Researcher: The target is the bacillibactin transport regulator from Bacteroidaceae, possibly just one domain of it: MGEVNKVRKAKDSEKIKNLVDQWVRNKEYLMHDIGVEKLGKVLGINRTYISNYINDTYQTNFNTWIHKMRIAEAQRLIMENPQTALGQIASMTGYTDQAHFCKQFRVVTGTSPTKWRKENADN

The starting design is a minibinder of 78 residues: NALEALFRGESPEAREFWRARQDYYKIRYEGKASEAAYEALYRRFRRIYKKRGALSKSDQELVKNFLESLKALIARFQ

Backbone model:
Amino acid sequence: MGEVNKVRKAKDSEKIKNLVDQWVRNKEYLMHDIGVEKLGKVLGINRTYISNYINDTYQTNFNTWIHKMRIAEAQRLIMENPQTALGQIASMTGYTDQAHFCKQFRVVTGTSPTKWRKENADN
Amino acid sequence: NALEALFRGESPEAREFWRARQDYYKIRYEGKASEAAYEALYRRFRRIYKKRGALSKSDQELVKNFLESLKALIARFQ
Repeated sequence: MGEVNKVRKAKDSEKIKNLVDQWVRNKEYLMHDIGVEKLGKVLGINRTYISNYINDTYQTNFNTWIHKMRIAEAQRLIMENPQTALGQIASMTGYTDQAHFCKQFRVVTGTSPTKWRKENADN
Repeated sequence: NALEALFRGESPEAREFWRARQDYYKIRYEGKASEAAYEALYRRFRRIYKKRGALSKSDQELVKNFLESLKALIARFQ
């Protein structure tokens, strides 16, 4: 790859980084029907570039990346609101199906939301 | 609607913030973007920010982030 192409790729990566970081700061991954196509459309970035950026930066695919961020937010919400029903936590973090929420919570944290809350939030 | 019913036990300010974010998603992701729509959202998030004491610290920062994003989106029409 030539020097001009390397500089262009580095500049494109920084632009993608800035746009994706802003999108993450707005917690837009909490929108329940978010996908790489919708992200690309609102950022004006080809979906392949987004997928490559996520793979290169986070060593994961888009869906896993979304679920990690959603579950991190769910953990924060549980800690701040220990009395809030887990179905409500699931809805606040982009899940329309509590079973799917529980599955992703276990994938990310290694335990169920109920057990995690008992061990971390309940005193 | 059913999602609003799920937040019935939350403070009025928290429910309004959640509703405002849903409207932001509709405007931005469903092809309804306009300067007027973003300006209306900006004014709405400004009111939420003024009552931010009823929100968590994390949500107070999130409201700020939305205000900054909306300012940038509006500026693209000007």

How does it sit on the target?

Modeller: Every structure and outcome here is a computed prediction, with no assay behind it. On binder helix 2, Tyr24, Tyr25, Arg28 and Tyr29 gather around target Glu28, and Tyr29 also reaches target Trp23, Met31, Ile34, Lys38 and Val42. On helix 4, Ser58, Leu62, Asn65, Phe66 and Ser69 line a polar surface formed by target Gln22, Arg25, Asn26, Lys27 and Arg76. Phe7, on helix 1, rests against target Met92. This design is the template until a candidate outranks it.

Researcher: What comes of changing binder arginine 21 to glutamine, in helix 2?

Modeller: That candidate ranks worse. Either residue only grazes target Leu30, and binder Tyr25 and Tyr29 even gain contacts, so the interface offers no clear explanation.

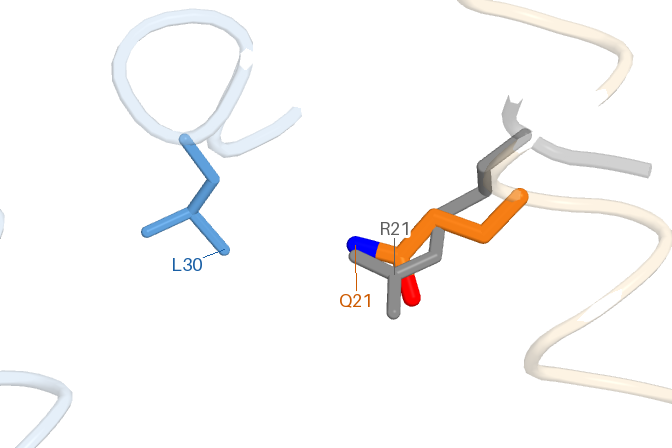
Arginine 21 to glutamine, with the old side chain in gray, the new one in orange and target Leu30 in blue. Dashes in these pictures mark polar contacts in a single prediction; only those that persist from model to model count as bonds in the text.

Researcher: And serine 56 to asparagine, in a binder loop?

Modeller: It is inferior by the score. Serine brushes target Arg76 and Glu80, and asparagine only Glu80. Binder Leu6 gains contact with target Met92, but Ser58 loses its hydrogen bond to target Lys27, so the replacement may unsettle the start of helix 4.

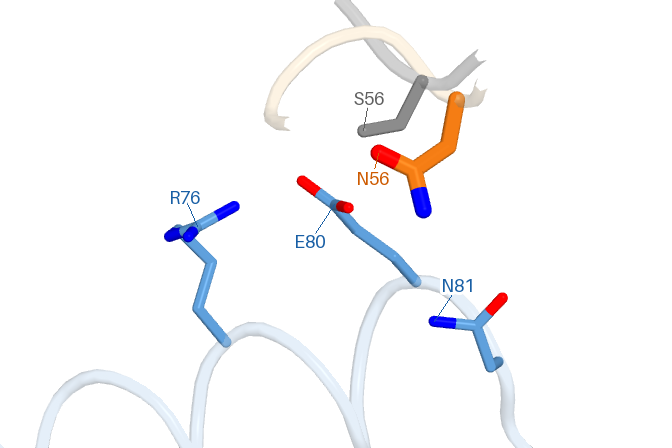
Serine 56 to asparagine, with target Arg76, Glu80 and Asn81.

Researcher: How does phenylalanine 7 to serine fare, in helix 1?

Modeller: It ranks about level, and the template stays. The ring's contact with target Met92 gives way to one between serine and target Gln88. An aromatic group seems dispensable here.

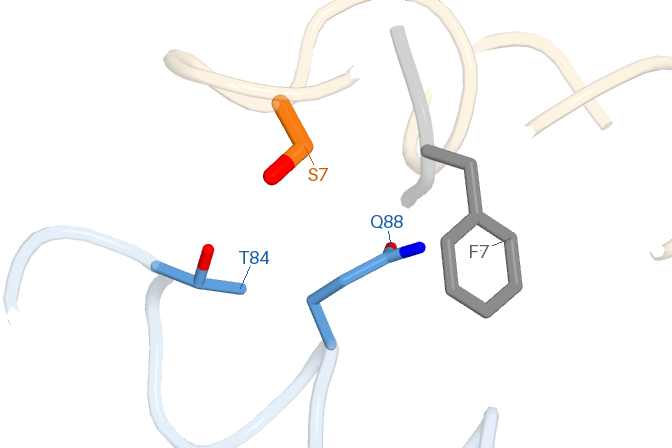
Phenylalanine 7 to serine near target Thr84 and Gln88, with the old binder laid onto the new pose.

Researcher: In the same helix, what about glutamate 4 to aspartate?

Modeller: The ranking hardly moves, so Glu4 remains. The side chain shortens while keeping its charge, and neither version holds a lasting contact with the target.

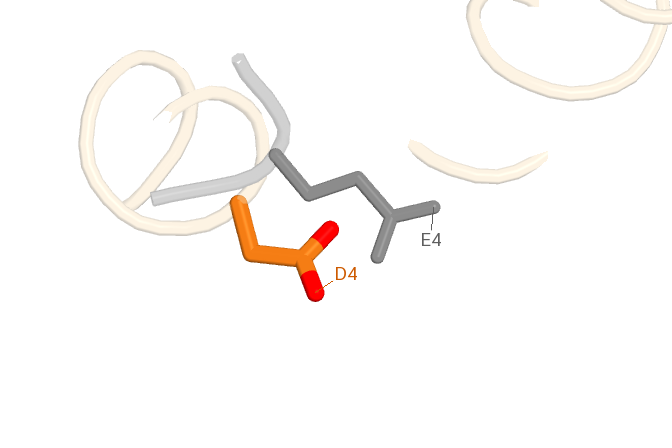
Glutamate 4 to aspartate, with no target residue near enough to draw.

Researcher: What does tyrosine 29 to tryptophan do in helix 2?

Modeller: It ranks far lower. Tryptophan touches much the same surface and still hydrogen-bonds to target Glu28, adding a backbone bond to target Lys38, but tyrosine's hydrogen bond to target Trp23 is gone. The pose shifts, and binder Tyr24, Arg28 and Ser58 lose contacts. The larger ring probably fits only by displacing the binder.

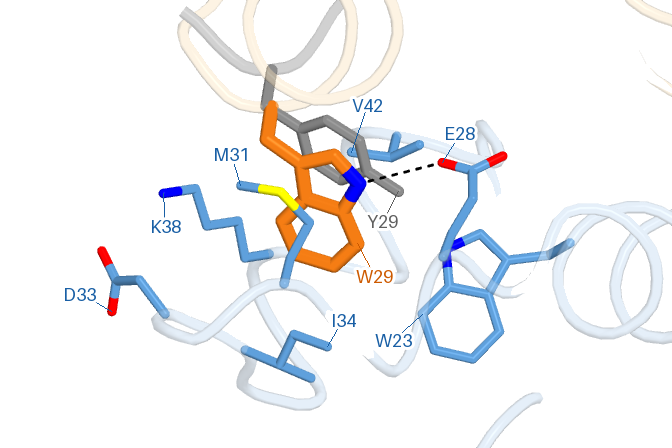
Tyrosine 29 to tryptophan, among target Trp23, Glu28, Met31, Ile34, Lys38 and Val42.

Researcher: And tyrosine 24 to phenylalanine, also in helix 2?

Modeller: The score is essentially unchanged, as is the template. Removing the hydroxyl removes a hydrogen bond to target Glu28, while the ring still lies against that residue. This particular bond appears to contribute little.

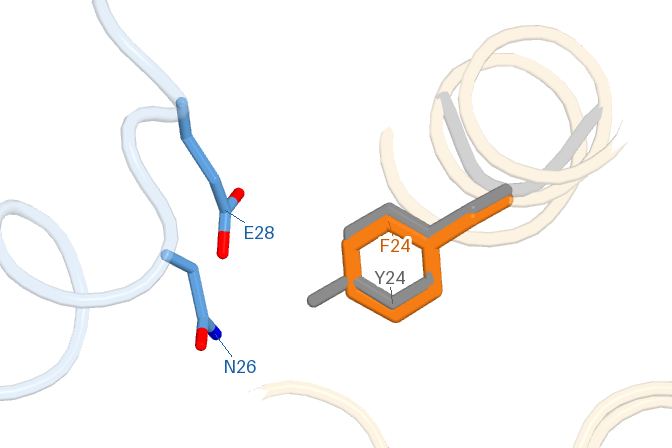
Tyrosine 24 to phenylalanine, with target Asn26 and Glu28.

Researcher: Back in helix 1, how does phenylalanine 7 to tyrosine compare?

Modeller: It roughly ties with the template and is not kept. Phenylalanine meets target Met92, whereas tyrosine finds no stable partner, which again suggests that this contact matters little.

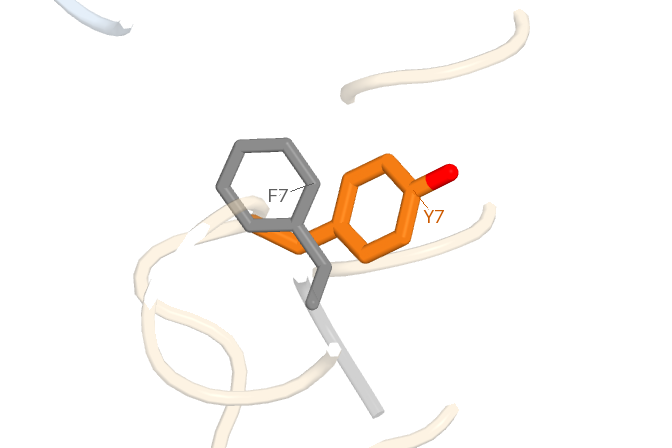
Phenylalanine 7 to tyrosine, with the old binder laid onto the new pose and no target residue close enough to show.

Researcher: What follows from binder arginine 28 to glutamate, in helix 2?

Modeller: That candidate is far inferior by the score. Arginine forms a salt bridge with target Glu28 and leans on target Val42; the new glutamate loses the bridge and only skims Val42. Binder Tyr24 also lets go of target Glu28, and Ser58 loses its hydrogen bond to target Arg76. Repulsion between neighbouring negative charges is a likely cause.

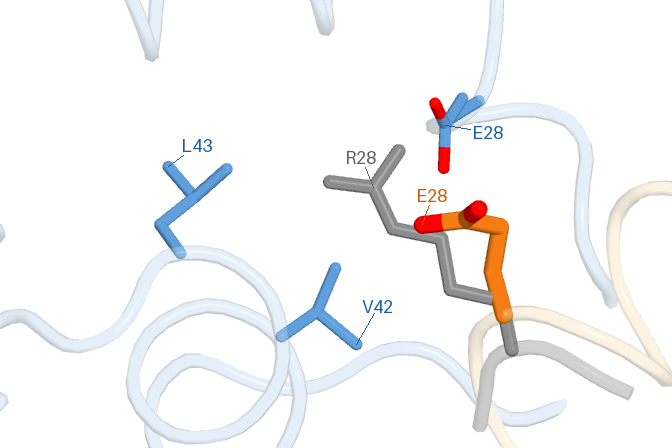
Binder arginine 28 to glutamate, with target Glu28, Val42 and Leu43.

Researcher: What about leucine 3 to alanine, in helix 1?

Modeller: It ranks much the same, so Leu3 stays. Neither residue engages the target consistently, and binder Phe7 comes away from target Met92 at no evident cost.

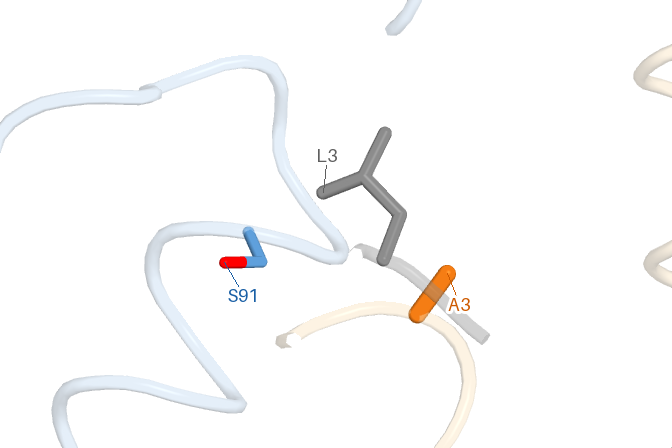
Leucine 3 to alanine, with target Ser91.

Researcher: In helix 4, how does asparagine 65 to glutamine do?

Modeller: It ranks lower. Both side chains lie against target Arg25, but only asparagine hydrogen-bonds to its backbone. The extra methylene probably carries the amide out of position. Elsewhere, binder Ser56 gains a bond to target Glu80, and Phe7 leaves target Met92.

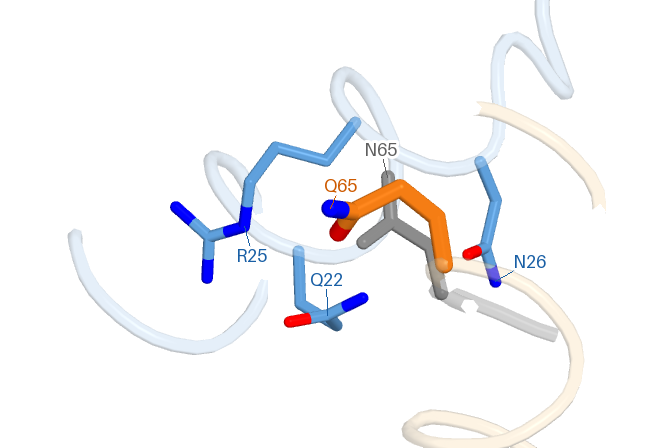
Asparagine 65 to glutamine, with target Gln22, Arg25 and Asn26.

Researcher: And leucine 6 to glutamine, in helix 1?

Modeller: The two are comparable by the score, and the template holds. Leucine lightly touches target Gln88 and Ser91, glutamine only Gln88, and binder Phe7 again parts from target Met92. This edge of the interface seems to tolerate a polar residue.

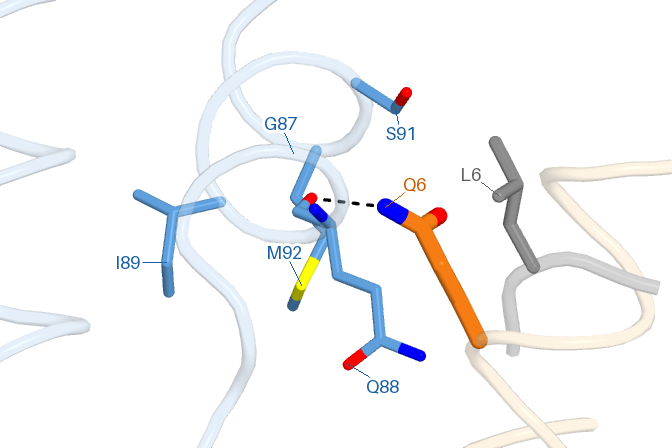
Leucine 6 to glutamine, with target Gly87, Gln88, Ile89, Ser91 and Met92.

Researcher: What happens with tyrosine 25 to histidine, in helix 2?

Modeller: The candidate ranks worse. Tyrosine lies across target Glu28 and Met31, while histidine keeps only Met31, and binder Tyr29 loses its own contact with that methionine. A smaller, more polar ring may support this cluster less well.

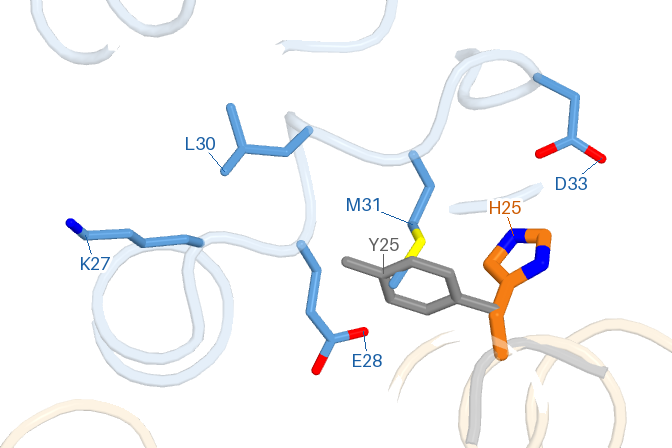
Tyrosine 25 to histidine, with target Lys27, Glu28, Leu30, Met31 and Asp33.

Researcher: And tyrosine 25 to methionine?

Modeller: This one ranks on a par with the template, which keeps its tyrosine. Methionine retains target Glu28 but not Met31, and binder Ser58 loses its bond to target Arg76. Binder Tyr29 keeps its contacts, so a sizeable nonpolar side chain may suffice at position 25.

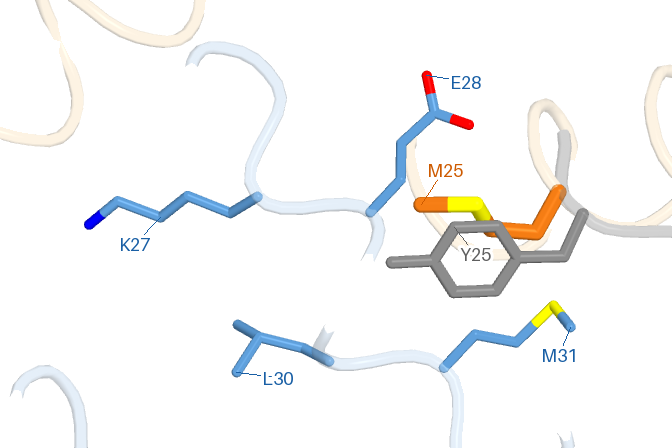
Tyrosine 25 to methionine, with target Lys27, Glu28, Leu30 and Met31.

Researcher: A turn along that helix, what does tyrosine 29 to phenylalanine give?

Modeller: A far worse ranking. Without the hydroxyl, the hydrogen bonds to target Trp23 and Glu28 vanish, and the ring leaves target Met31 and Ile34, keeping Lys38 and Val42. Binder Tyr24 and Ser58 lose hydrogen bonds too, although Tyr25 gains some to the target backbone. Taken with tryptophan, this suggests that tyrosine's hydroxyl and size together seat the ring.

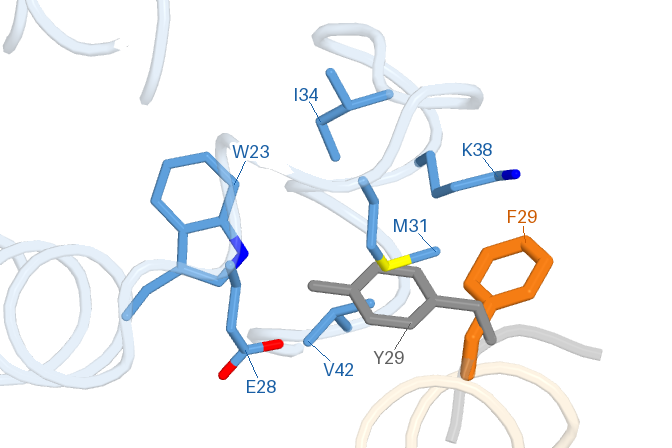
Tyrosine 29 to phenylalanine, among target Trp23, Glu28, Met31, Ile34, Lys38 and Val42.

Researcher: How about asparagine 65 to leucine, in helix 4?

Modeller: By the score, it is inferior. Leucine is similar in size and still touches target Arg25, but its side chain cannot hydrogen-bond to the backbone. Binder Asp59 gains a salt bridge with target Arg76, while Ser58 loses its bond to target Lys27. As with glutamine, the missing backbone bond is the likely cost.

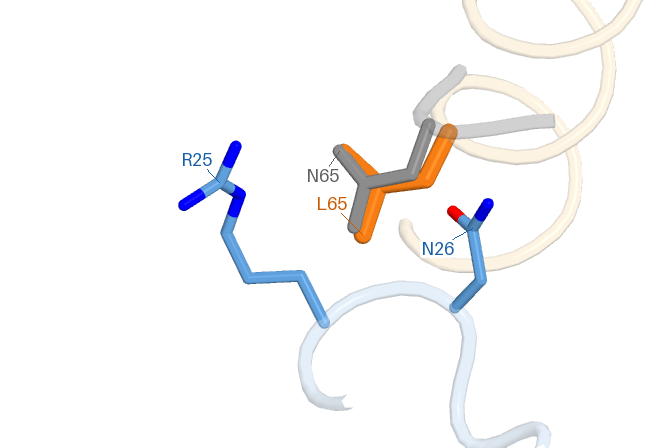
Asparagine 65 to leucine, with target Arg25 and Asn26.

Researcher: And serine 69 to histidine, in the same helix?

Modeller: It ranks higher and becomes the template. Serine hydrogen-bonds to target Gln22 and Asn26, whereas histidine merely brushes those residues and target Glu28. Binder Arg28 loses its salt bridge with target Glu28, and Phe7 its contact with target Met92. The contacts do not explain the gain.

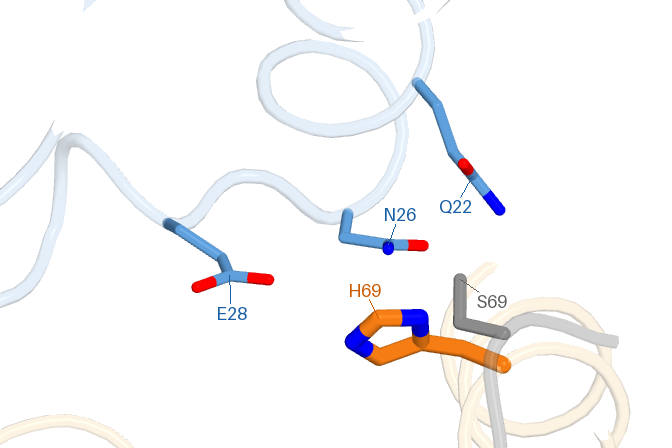
Serine 69 to histidine, with target Gln22, Asn26 and Glu28.

Researcher: With His69 in place, how does arginine 21 to glutamine fare in helix 2?

Modeller: It ranks lower on this template too. Arginine grazes target Leu30, and glutamine has no persistent contact. So faint a difference hardly accounts for the result, though arginine's charge or its preference for helices might matter.

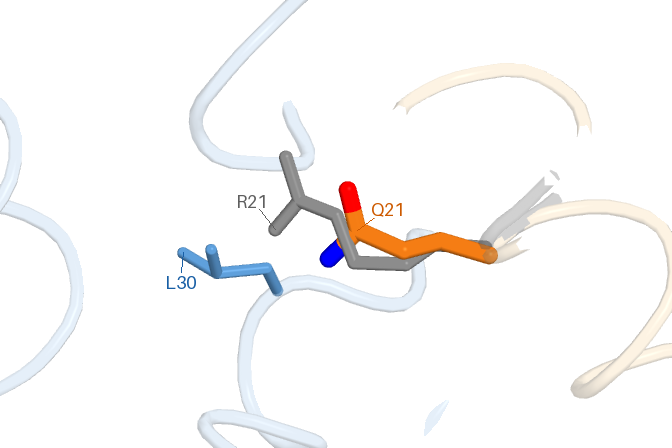
Arginine 21 to glutamine, shown with target Leu30.

Researcher: What about glutamate 10 to phenylalanine, in the loop after helix 1?

Modeller: It is superior by the score and is carried forward. Glutamate has no regular partner, but phenylalanine settles against target Asn81, Thr84 and Met92, and binder Phe7 regains Met92. The ring plausibly covers a partly nonpolar patch that suits a carboxylate poorly.

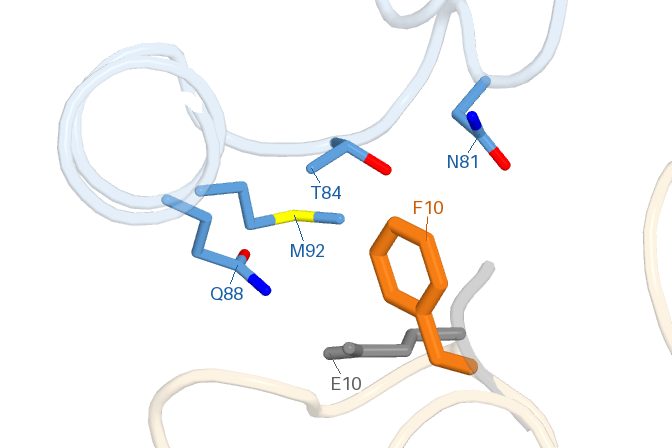
Glutamate 10 to phenylalanine, with target Asn81, Thr84, Gln88 and Met92.

Researcher: Which design is best overall?

Modeller: The one combining serine 69 to histidine with glutamate 10 to phenylalanine. It ranks far better than the start, and its interface is predicted with confidence. Its sequence is: NALEALFRGFSPEAREFWRARQDYYKIRYEGKASEAAYEALYRRFRRIYKKRGALSKSDQELVKNFLEHLKALIARFQ

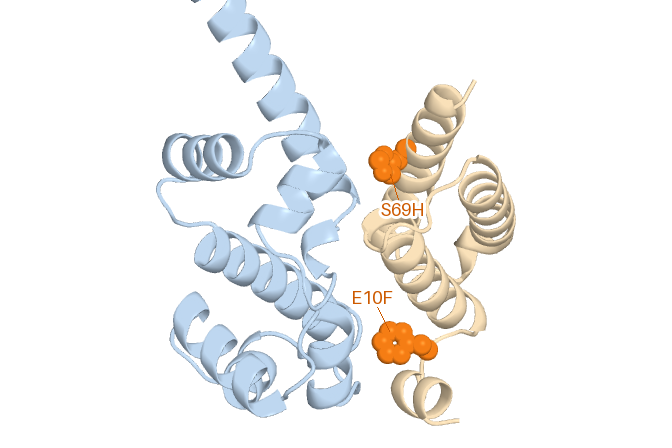
The final complex, with the target in pale blue, the binder in pale orange and the side chains that differ from the start as orange spheres.

Researcher: So what does this target want from a binder?

Modeller: Above all, the predictions favor tyrosine at binder position 29, hydrogen-bonded to target Trp23 and Glu28, with its ring against target Met31, Ile34, Lys38 and Val42. Nearby they favor arginine at 28, which in the final design holds target Val42 and its backbone without the salt bridge, and arginine at 21, for unclear reasons. Position 24 accepts tyrosine or phenylalanine, and 25 tyrosine or methionine.

On helix 4 they favor asparagine at 65, whose short amide reaches the backbone of target Arg25, and histidine at 69, which ends up against target Asn26. Binder Ser58, Asp59, Leu62 and Phe66 complete that face, though no candidate varies them. Phenylalanine at 10 extends the interface around target Met92, while positions 3, 4, 6 and 7 tolerate the replacements tried.

For predicted binding, the main things to avoid are removing the hydroxyl or enlarging the ring at binder position 29, and placing glutamate at 28, beside the target's own glutamate. Glutamine at 21, histidine at 25, asparagine at 56, and glutamine or leucine at 65 are also disfavored.